Interviewer: The target is the bacterial pyocin activator protein PrtN: MEKPDLKLNTFTILCMRYLSPIVPLDTIVEDYFTHIDIKTARKRANFHELPFPAFRIDNSNKAPYMVRLEDLAIFLDSLYQTHKHDYDAMNNVSNHKKMNSK

The starting minibinder is: SAVEEALLSYFSPEIQRLFRRQGRRHPEIYNGILREVEEAGVPDDQLAERFGELWTQAVMRRAAAQQ

Predicted starting complex, target first:
């Protein structure tokens, strides 16, 4: 019996966790952005300062901000790729020394 | 079931707990997808990907039906 480490994509994991394609911003913050309090997150949503779209279901200023899991997944994957790029660039400087062993 | 055990063998304990939790909470969706992948003859190394695709489709259909 072999247990290969299979990777689910980010959107699929989010759908497993939330069972909804659209999730309240407050829930996302509580689960993934614990360093930001909810009032700060809502302020950022209001000023379009979040790194992913957030929207209200209707025109009420009392309506909660909602986030599409597809957009959240795109942001999380892009964030990972940015940090991986920086990591690879740092290691490429070291690897160029190794690759130039002559 | 054998299909479920094969599926779960590809995941970390954390993800296995997530799957089992959703199987308890939404057995019609979970067992329906297990039946579908079994009937389609999905190879063991494709179970996770195919299950994930079907799960996201079910989430989308459920959201549409509730609205």
């Amino acid at each position: 019996m072999e247990k290969p480490d299979l990777k689910l994509n980010t959107f699929t994991i989010l759908c497993m966790r939330y069972l909804s394609p659209i999730v309240p911003l407050d829930t996302i913050v509580e689960d993934y952005f614990t360093h930001i309090d909810i009032k700060t997150a809502r302020k950022r949503a209001n000023f379009h300062e979040l790194p992913f779209p957030a929207f209200r279901i209707d025109n009420s200023n009392k309506a909660p901000y909602m986030v599409r899991l597809e957009d959240l997944a795109i942001f999380l994957d892009s964030l990972y790729q940015t940090h991986k790029h920086d990591y690879d660039a740092m290691n490429n400087v070291s690897n160029h020394k190794k690759m130039n062993s002559k | 079931s054998a299909v479920e055990e094969a599926l779960l063998s590809y995941f970390s304990p954390e993800i296995q707990r997530l799957f089992r939790r959703q199987g308890r909470r939404h057995p019609e969706i979970y067992n329906g997808i297990l039946r579908e992948v079994e009937e389609a003859g999905v190879p063991d190394d494709q179970l996770a990907e195919r299950f994930g695709e079907l799960w996201t489709q079910a989430v989308m259909r459920r959201a549409a039906a509730q609205q």

Structures and binding changes alike come from computed predictions of each variant's interface, not from measurements.

What does M60Y do?

Designer: It scores above the start and becomes the running best. In the binder's fourth helix, Met60 rests against target Phe11 and Pro21, and tyrosine keeps both partners. An aromatic side chain probably fits those two rings better than flexible methionine does.

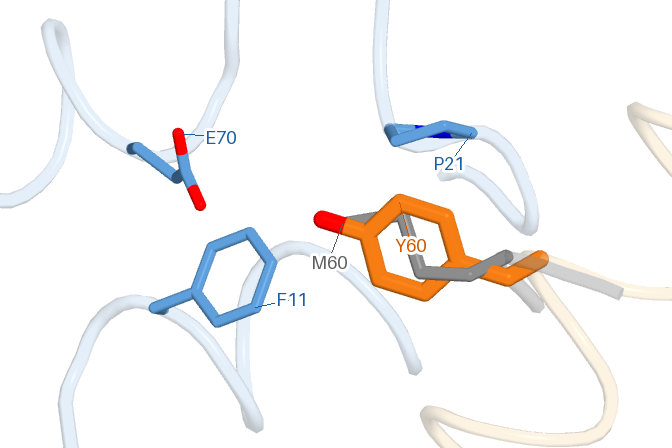
M60Y beside target Phe11, Pro21 and Glu70, with the old side chain gray, the new one orange and target residues blue. In every panel, a dashed line is a polar contact in that particular model; a bond that most other predictions lack is treated as absent in the text.

Interviewer: With Tyr60 in place, what about G52M?

Designer: It scores about level with the running best, so glycine stays. Gly52, also in helix 4, only grazes target Leu8 and Thr12, while methionine lies against both and reaches Met16. Other contacts form, but binder Phe19 loses target Leu8 and binder Thr56 loses target Phe11, so gains and losses may cancel.

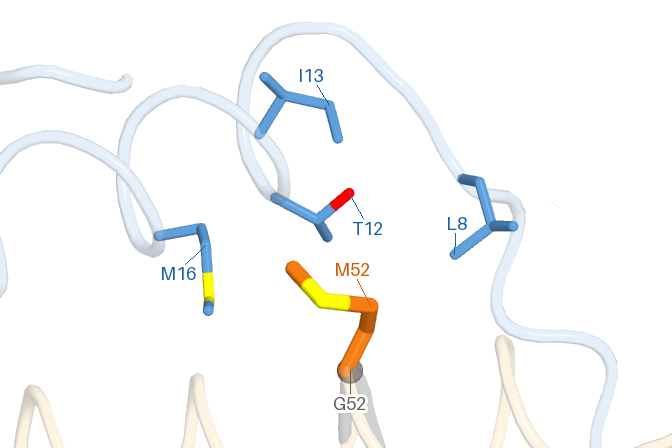
G52M with target Leu8, Thr12, Ile13 and Met16.

Interviewer: And A63D, near the end of that helix?

Designer: That is expected to hurt. Alanine and aspartate both touch target Pro21, but a proline ring offers a carboxylate no compensation for displaced water, which could account for the cost.

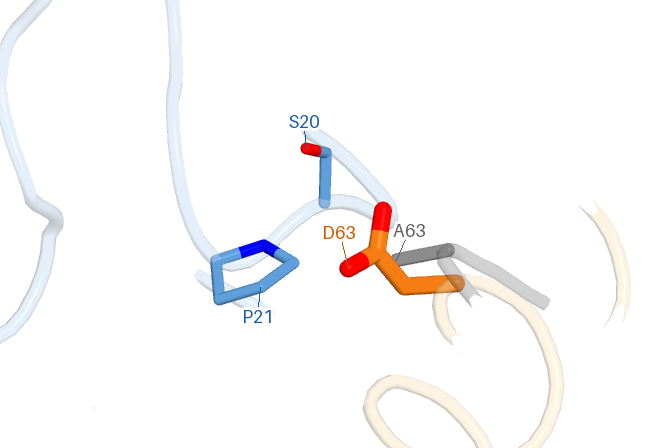
A63D beside target Ser20 and Pro21.

Interviewer: How does E49K+G52I fare?

Designer: It scores far below the running best, with no reliable bound arrangement. Binder Glu49 has no steady target contact, and Gly52 only brushes the target. Branched isoleucine might crowd a spot that accepts flexible methionine, or the charge reversal might disturb helix 4. This mutant cannot separate the two.

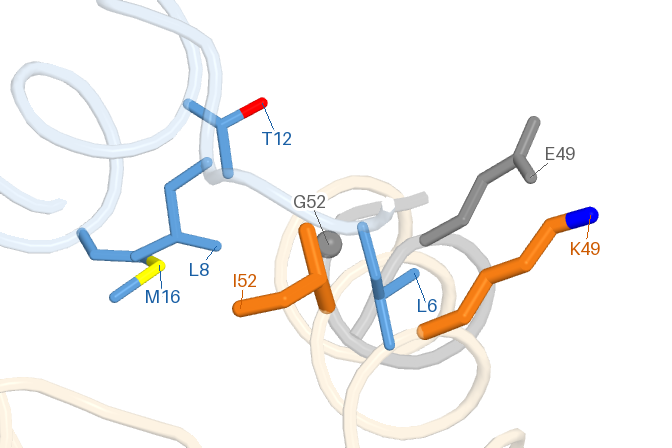
E49K+G52I with target Leu6, Leu8, Thr12 and Met16.

Interviewer: What happens with H26N?

Designer: Little change is expected, and histidine stays. This binder loop residue leans on target Leu19 either way, so the contact does not seem to need a ring.

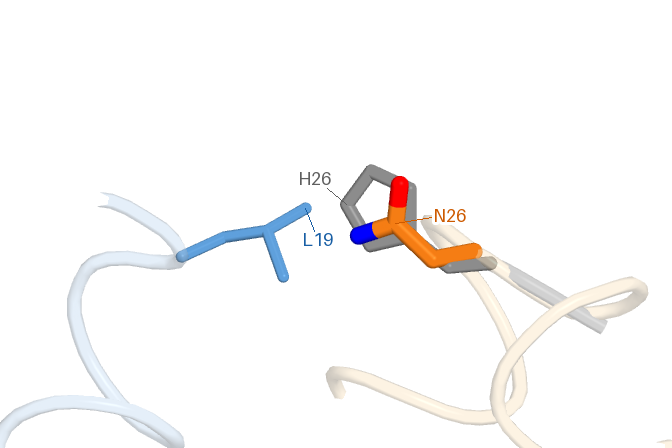
H26N next to target Leu19.

Interviewer: Back at position 63, what about A63V?

Designer: It scores below the running best, although valine still meets target Pro21. Since a charged and a nonpolar replacement both lose ground, alanine's small size or its preference for helices may be what matters.

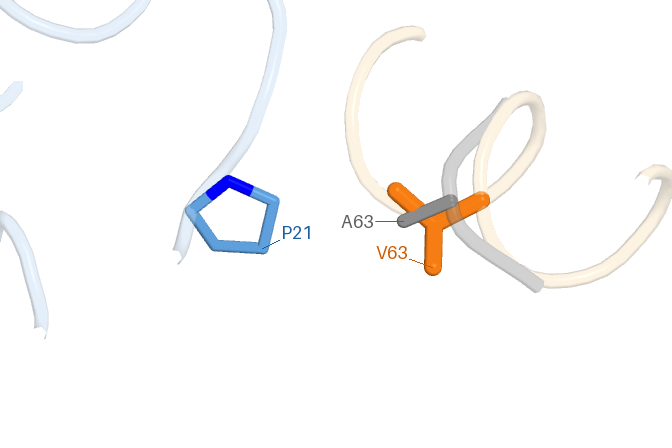
A63V next to target Pro21.

Interviewer: How about H26I?

Designer: It is expected to hurt badly. Isoleucine looks like a natural partner for target Leu19, yet the binder can no longer be placed with confidence. Histidine and asparagine may support a loop shape that a nonpolar side chain branching near the backbone cannot.

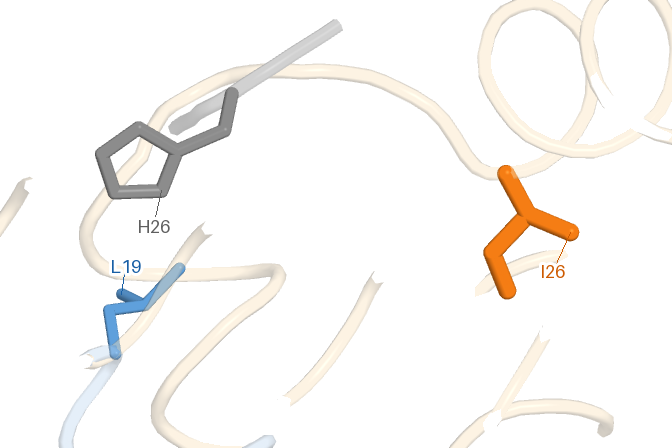
H26I with target Leu19.

Interviewer: What does F51W do in helix 4?

Designer: This mutant scores below the running best. Both rings only skim target Met16, so the contacts do not explain it. The larger indole may fit poorly within the binder itself.

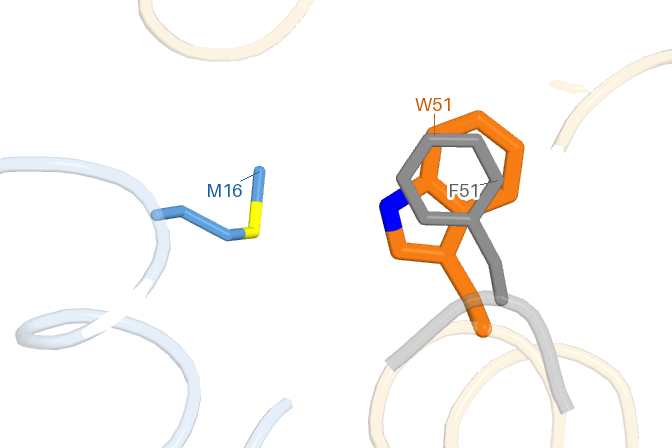
F51W beside target Met16.

Interviewer: And V59E?

Designer: It scores far below, leaving no dependable model of the complex. Binder Val59 nestles against target Cys15, Leu19 and Ser20. Glutamate would put a charge into that largely nonpolar patch, probably with nothing to balance it.

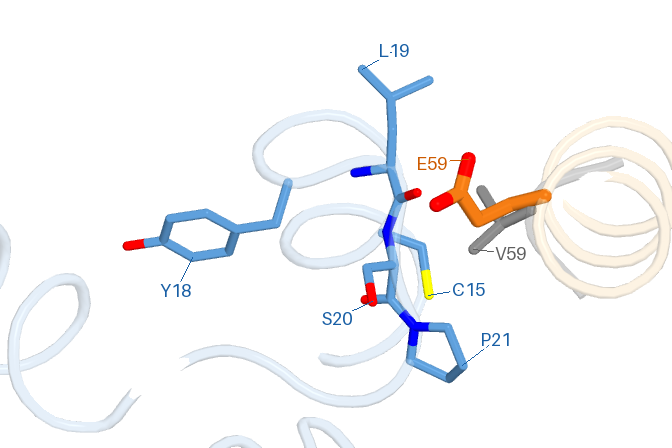
V59E with target Cys15, Tyr18, Leu19, Ser20 and Pro21.

Interviewer: What about F11Y, at the binder's own Phe11?

Designer: The substitution is expected to hurt. This loop residue keeps its contact with target Leu8, and binder Tyr60 even gains a hydrogen bond to target Glu70. The contacts give no clear reason, though the added hydroxyl may be unwelcome in nonpolar surroundings.

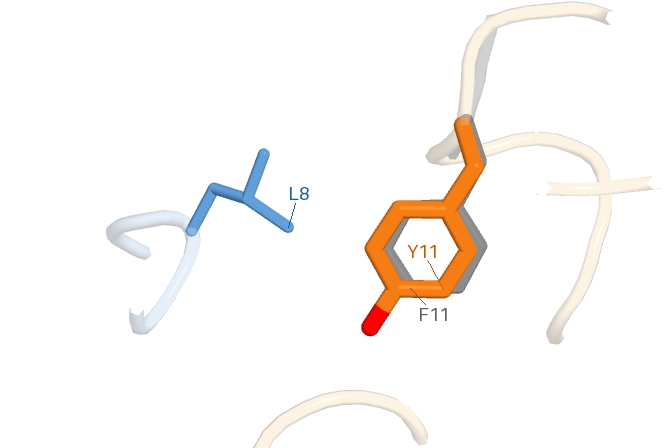
Binder F11Y beside target Leu8.

Interviewer: How does Y30F+D45E compare?

Designer: It scores far below the running best, and its placement becomes uncertain. Neither Tyr30 in binder helix 3 nor Asp45 in helix 4 touches the target steadily. Either could support the binder's fold, but the interface does not explain the drop.

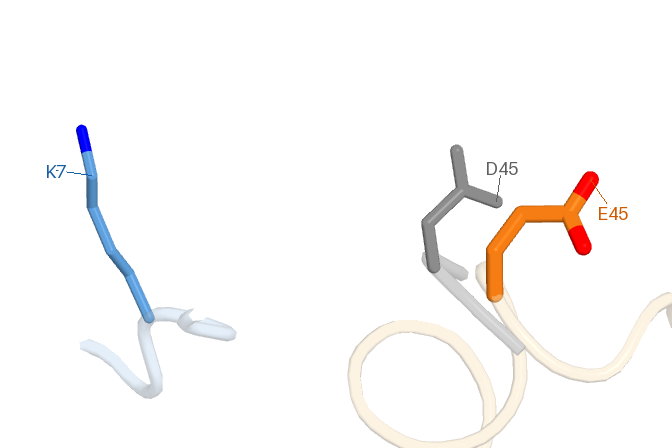
D45E, from Y30F+D45E, with target Lys7.

Interviewer: What comes of A48F?

Designer: It is expected to hurt a great deal, and no trustworthy complex emerges. Ala48, early in binder helix 4, makes only glancing contact with target Leu8. There may be too little room for a phenyl ring.

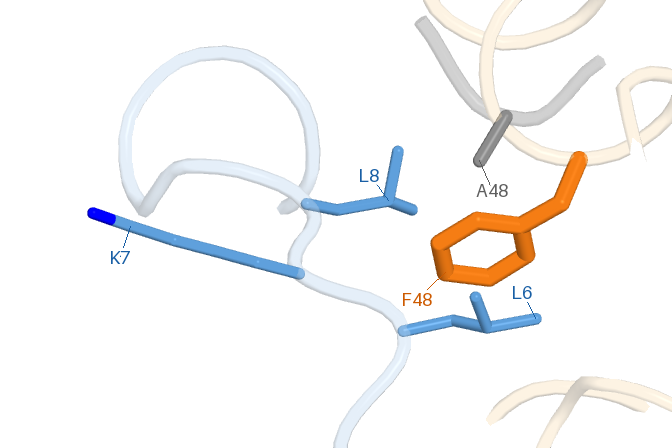
A48F with target Leu6, Lys7 and Leu8.

Interviewer: And F19Y, in helix 2?

Designer: That scores below the running best. Binder Phe19 spans target Leu8 and Met16, whereas tyrosine keeps only Met16, and binder Gln22 stops resting against that methionine. Binder Thr56 reaches target Thr12 and Tyr60 bonds to target Glu70, but these apparently cannot offset the disturbed nonpolar packing.

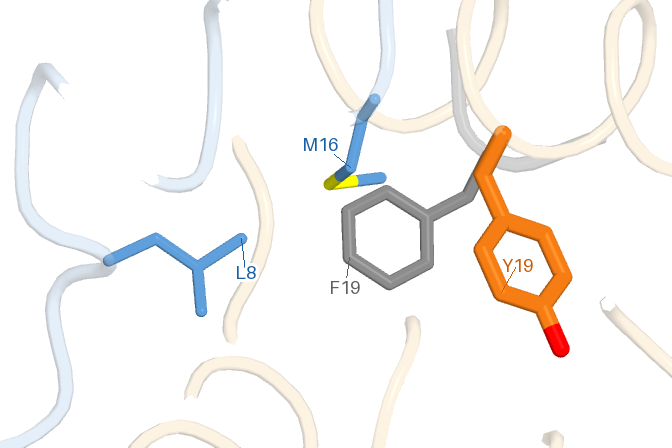
F19Y beside target Leu8 and Met16.

Interviewer: What about Q22F+F51H?

Designer: The pair scores far below, without a reliable position on the target. Binder Gln22 lies against target Met16 and hydrogen-bonds to its backbone, a bond the phenylalanine side chain cannot make. Histidine also makes position 51 more polar. Either or both could be responsible.

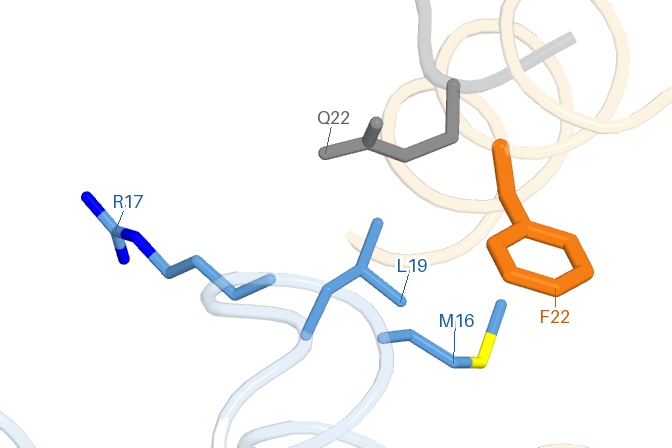
Q22F, from Q22F+F51H, with target Met16, Arg17 and Leu19.

Interviewer: And F51Y by itself?

Designer: It is expected to hurt. Tyrosine loses the faint contact with target Met16, and binder Gln22 loses its packing there, although Thr56 gains target Thr12. As with tryptophan, a larger ring system bearing a polar group seems a poorer fit than phenylalanine.

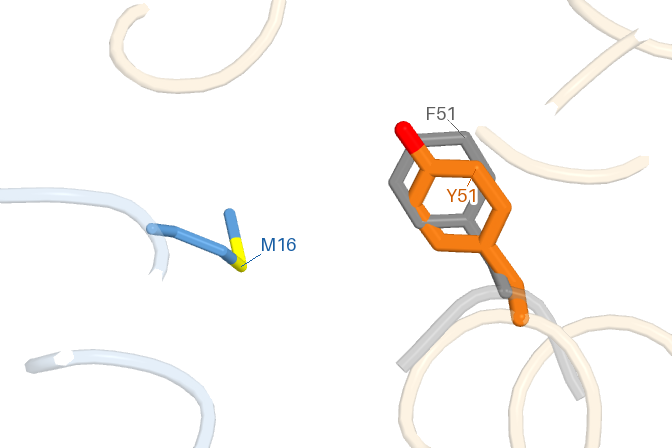
F51Y next to target Met16.

Interviewer: What does A48P do?

Designer: It scores above the running best and is carried forward with M60Y. Where alanine grazes target Leu8, proline settles against target Lys7. Binder Gln22 adds a hydrogen bond to the backbone of target Arg17, while binder Ile29 and Val59 pick up target Leu19 and Pro21, respectively. Proline is often tolerated near a helix's start, and its compact, rigid ring may adjust how the binder sits.

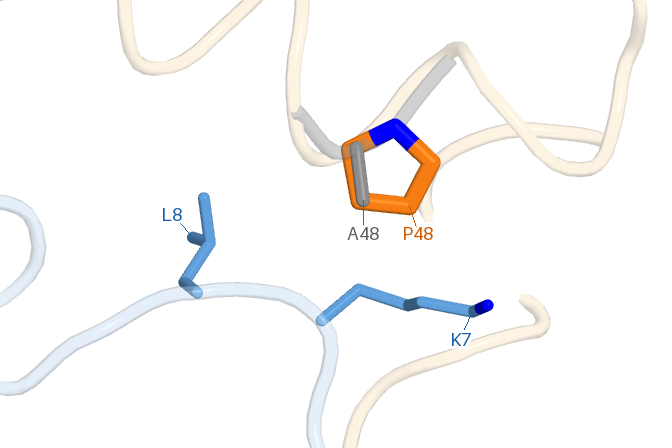
A48P with target Lys7 and Leu8.

Interviewer: On that background, how does Y10Q+F11L fare?

Designer: It is expected to help, and both substitutions join the running best. Tyr10 in binder helix 1 has no steady contact at this stage, and glutamine just brushes target Lys7. Leu11 keeps phenylalanine's contact with target Leu8. Nearby, binder Ser12 now hydrogen-bonds to target Asp5 through both backbone and side chain, and binder Ile15 also meets Asp5. The loop may sit closer, but neither substitution can take sole credit.

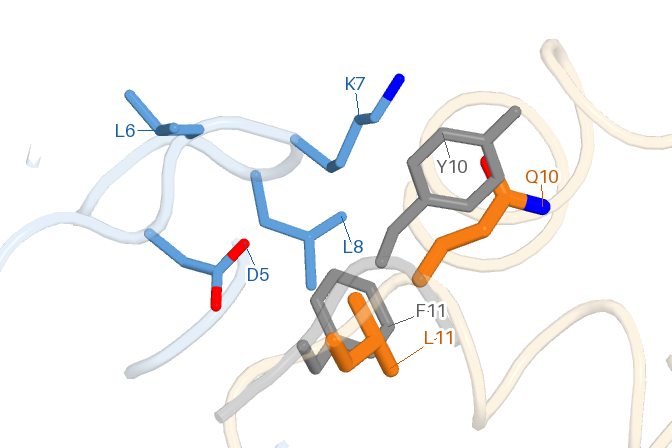
Y10Q+F11L with target Asp5, Leu6, Lys7 and Leu8.

Interviewer: Which design is best overall?

Designer: The one carrying Y10Q+F11L+A48P+M60Y, which scores far above the start and has a confidently predicted interface: SAVEEALLSQLSPEIQRLFRRQGRRHPEIYNGILREVEEAGVPDDQLPERFGELWTQAVYRRAAAQQ

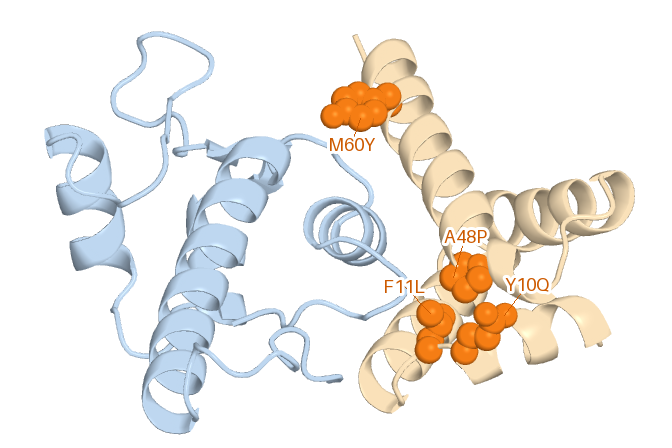
The whole final complex, with the target pale blue, the binder pale orange and side chains that differ from the start as orange spheres.

Interviewer: So what does this target want from a binder?

Designer: The predictions favor close nonpolar cover of target Leu8, Phe11, Met16, Leu19 and Pro21. Binder Leu11 and Phe19 cover Leu8, while Leu18, Phe19, Phe51 and Trp55 gather around Met16. Binder Val59 bridges Leu19 and Pro21, and aromatic Tyr60 lies against Phe11 and Pro21.

Hydrogen bonds accompany that packing. Binder Trp55 reaches the backbone of target Cys15, and Gln22 that of Met16 and Arg17. Binder Ser12 pairs with target Asp5, and Tyr60 with target Glu70.

On the binder, the predictions also favor proline at 48, small alanine at 63, and histidine or asparagine over isoleucine at 26. They argue against negative charge at 59 or 63, a bulky aromatic at 48, tryptophan at 51, and tyrosine in place of phenylalanine at 11, 19 or 51.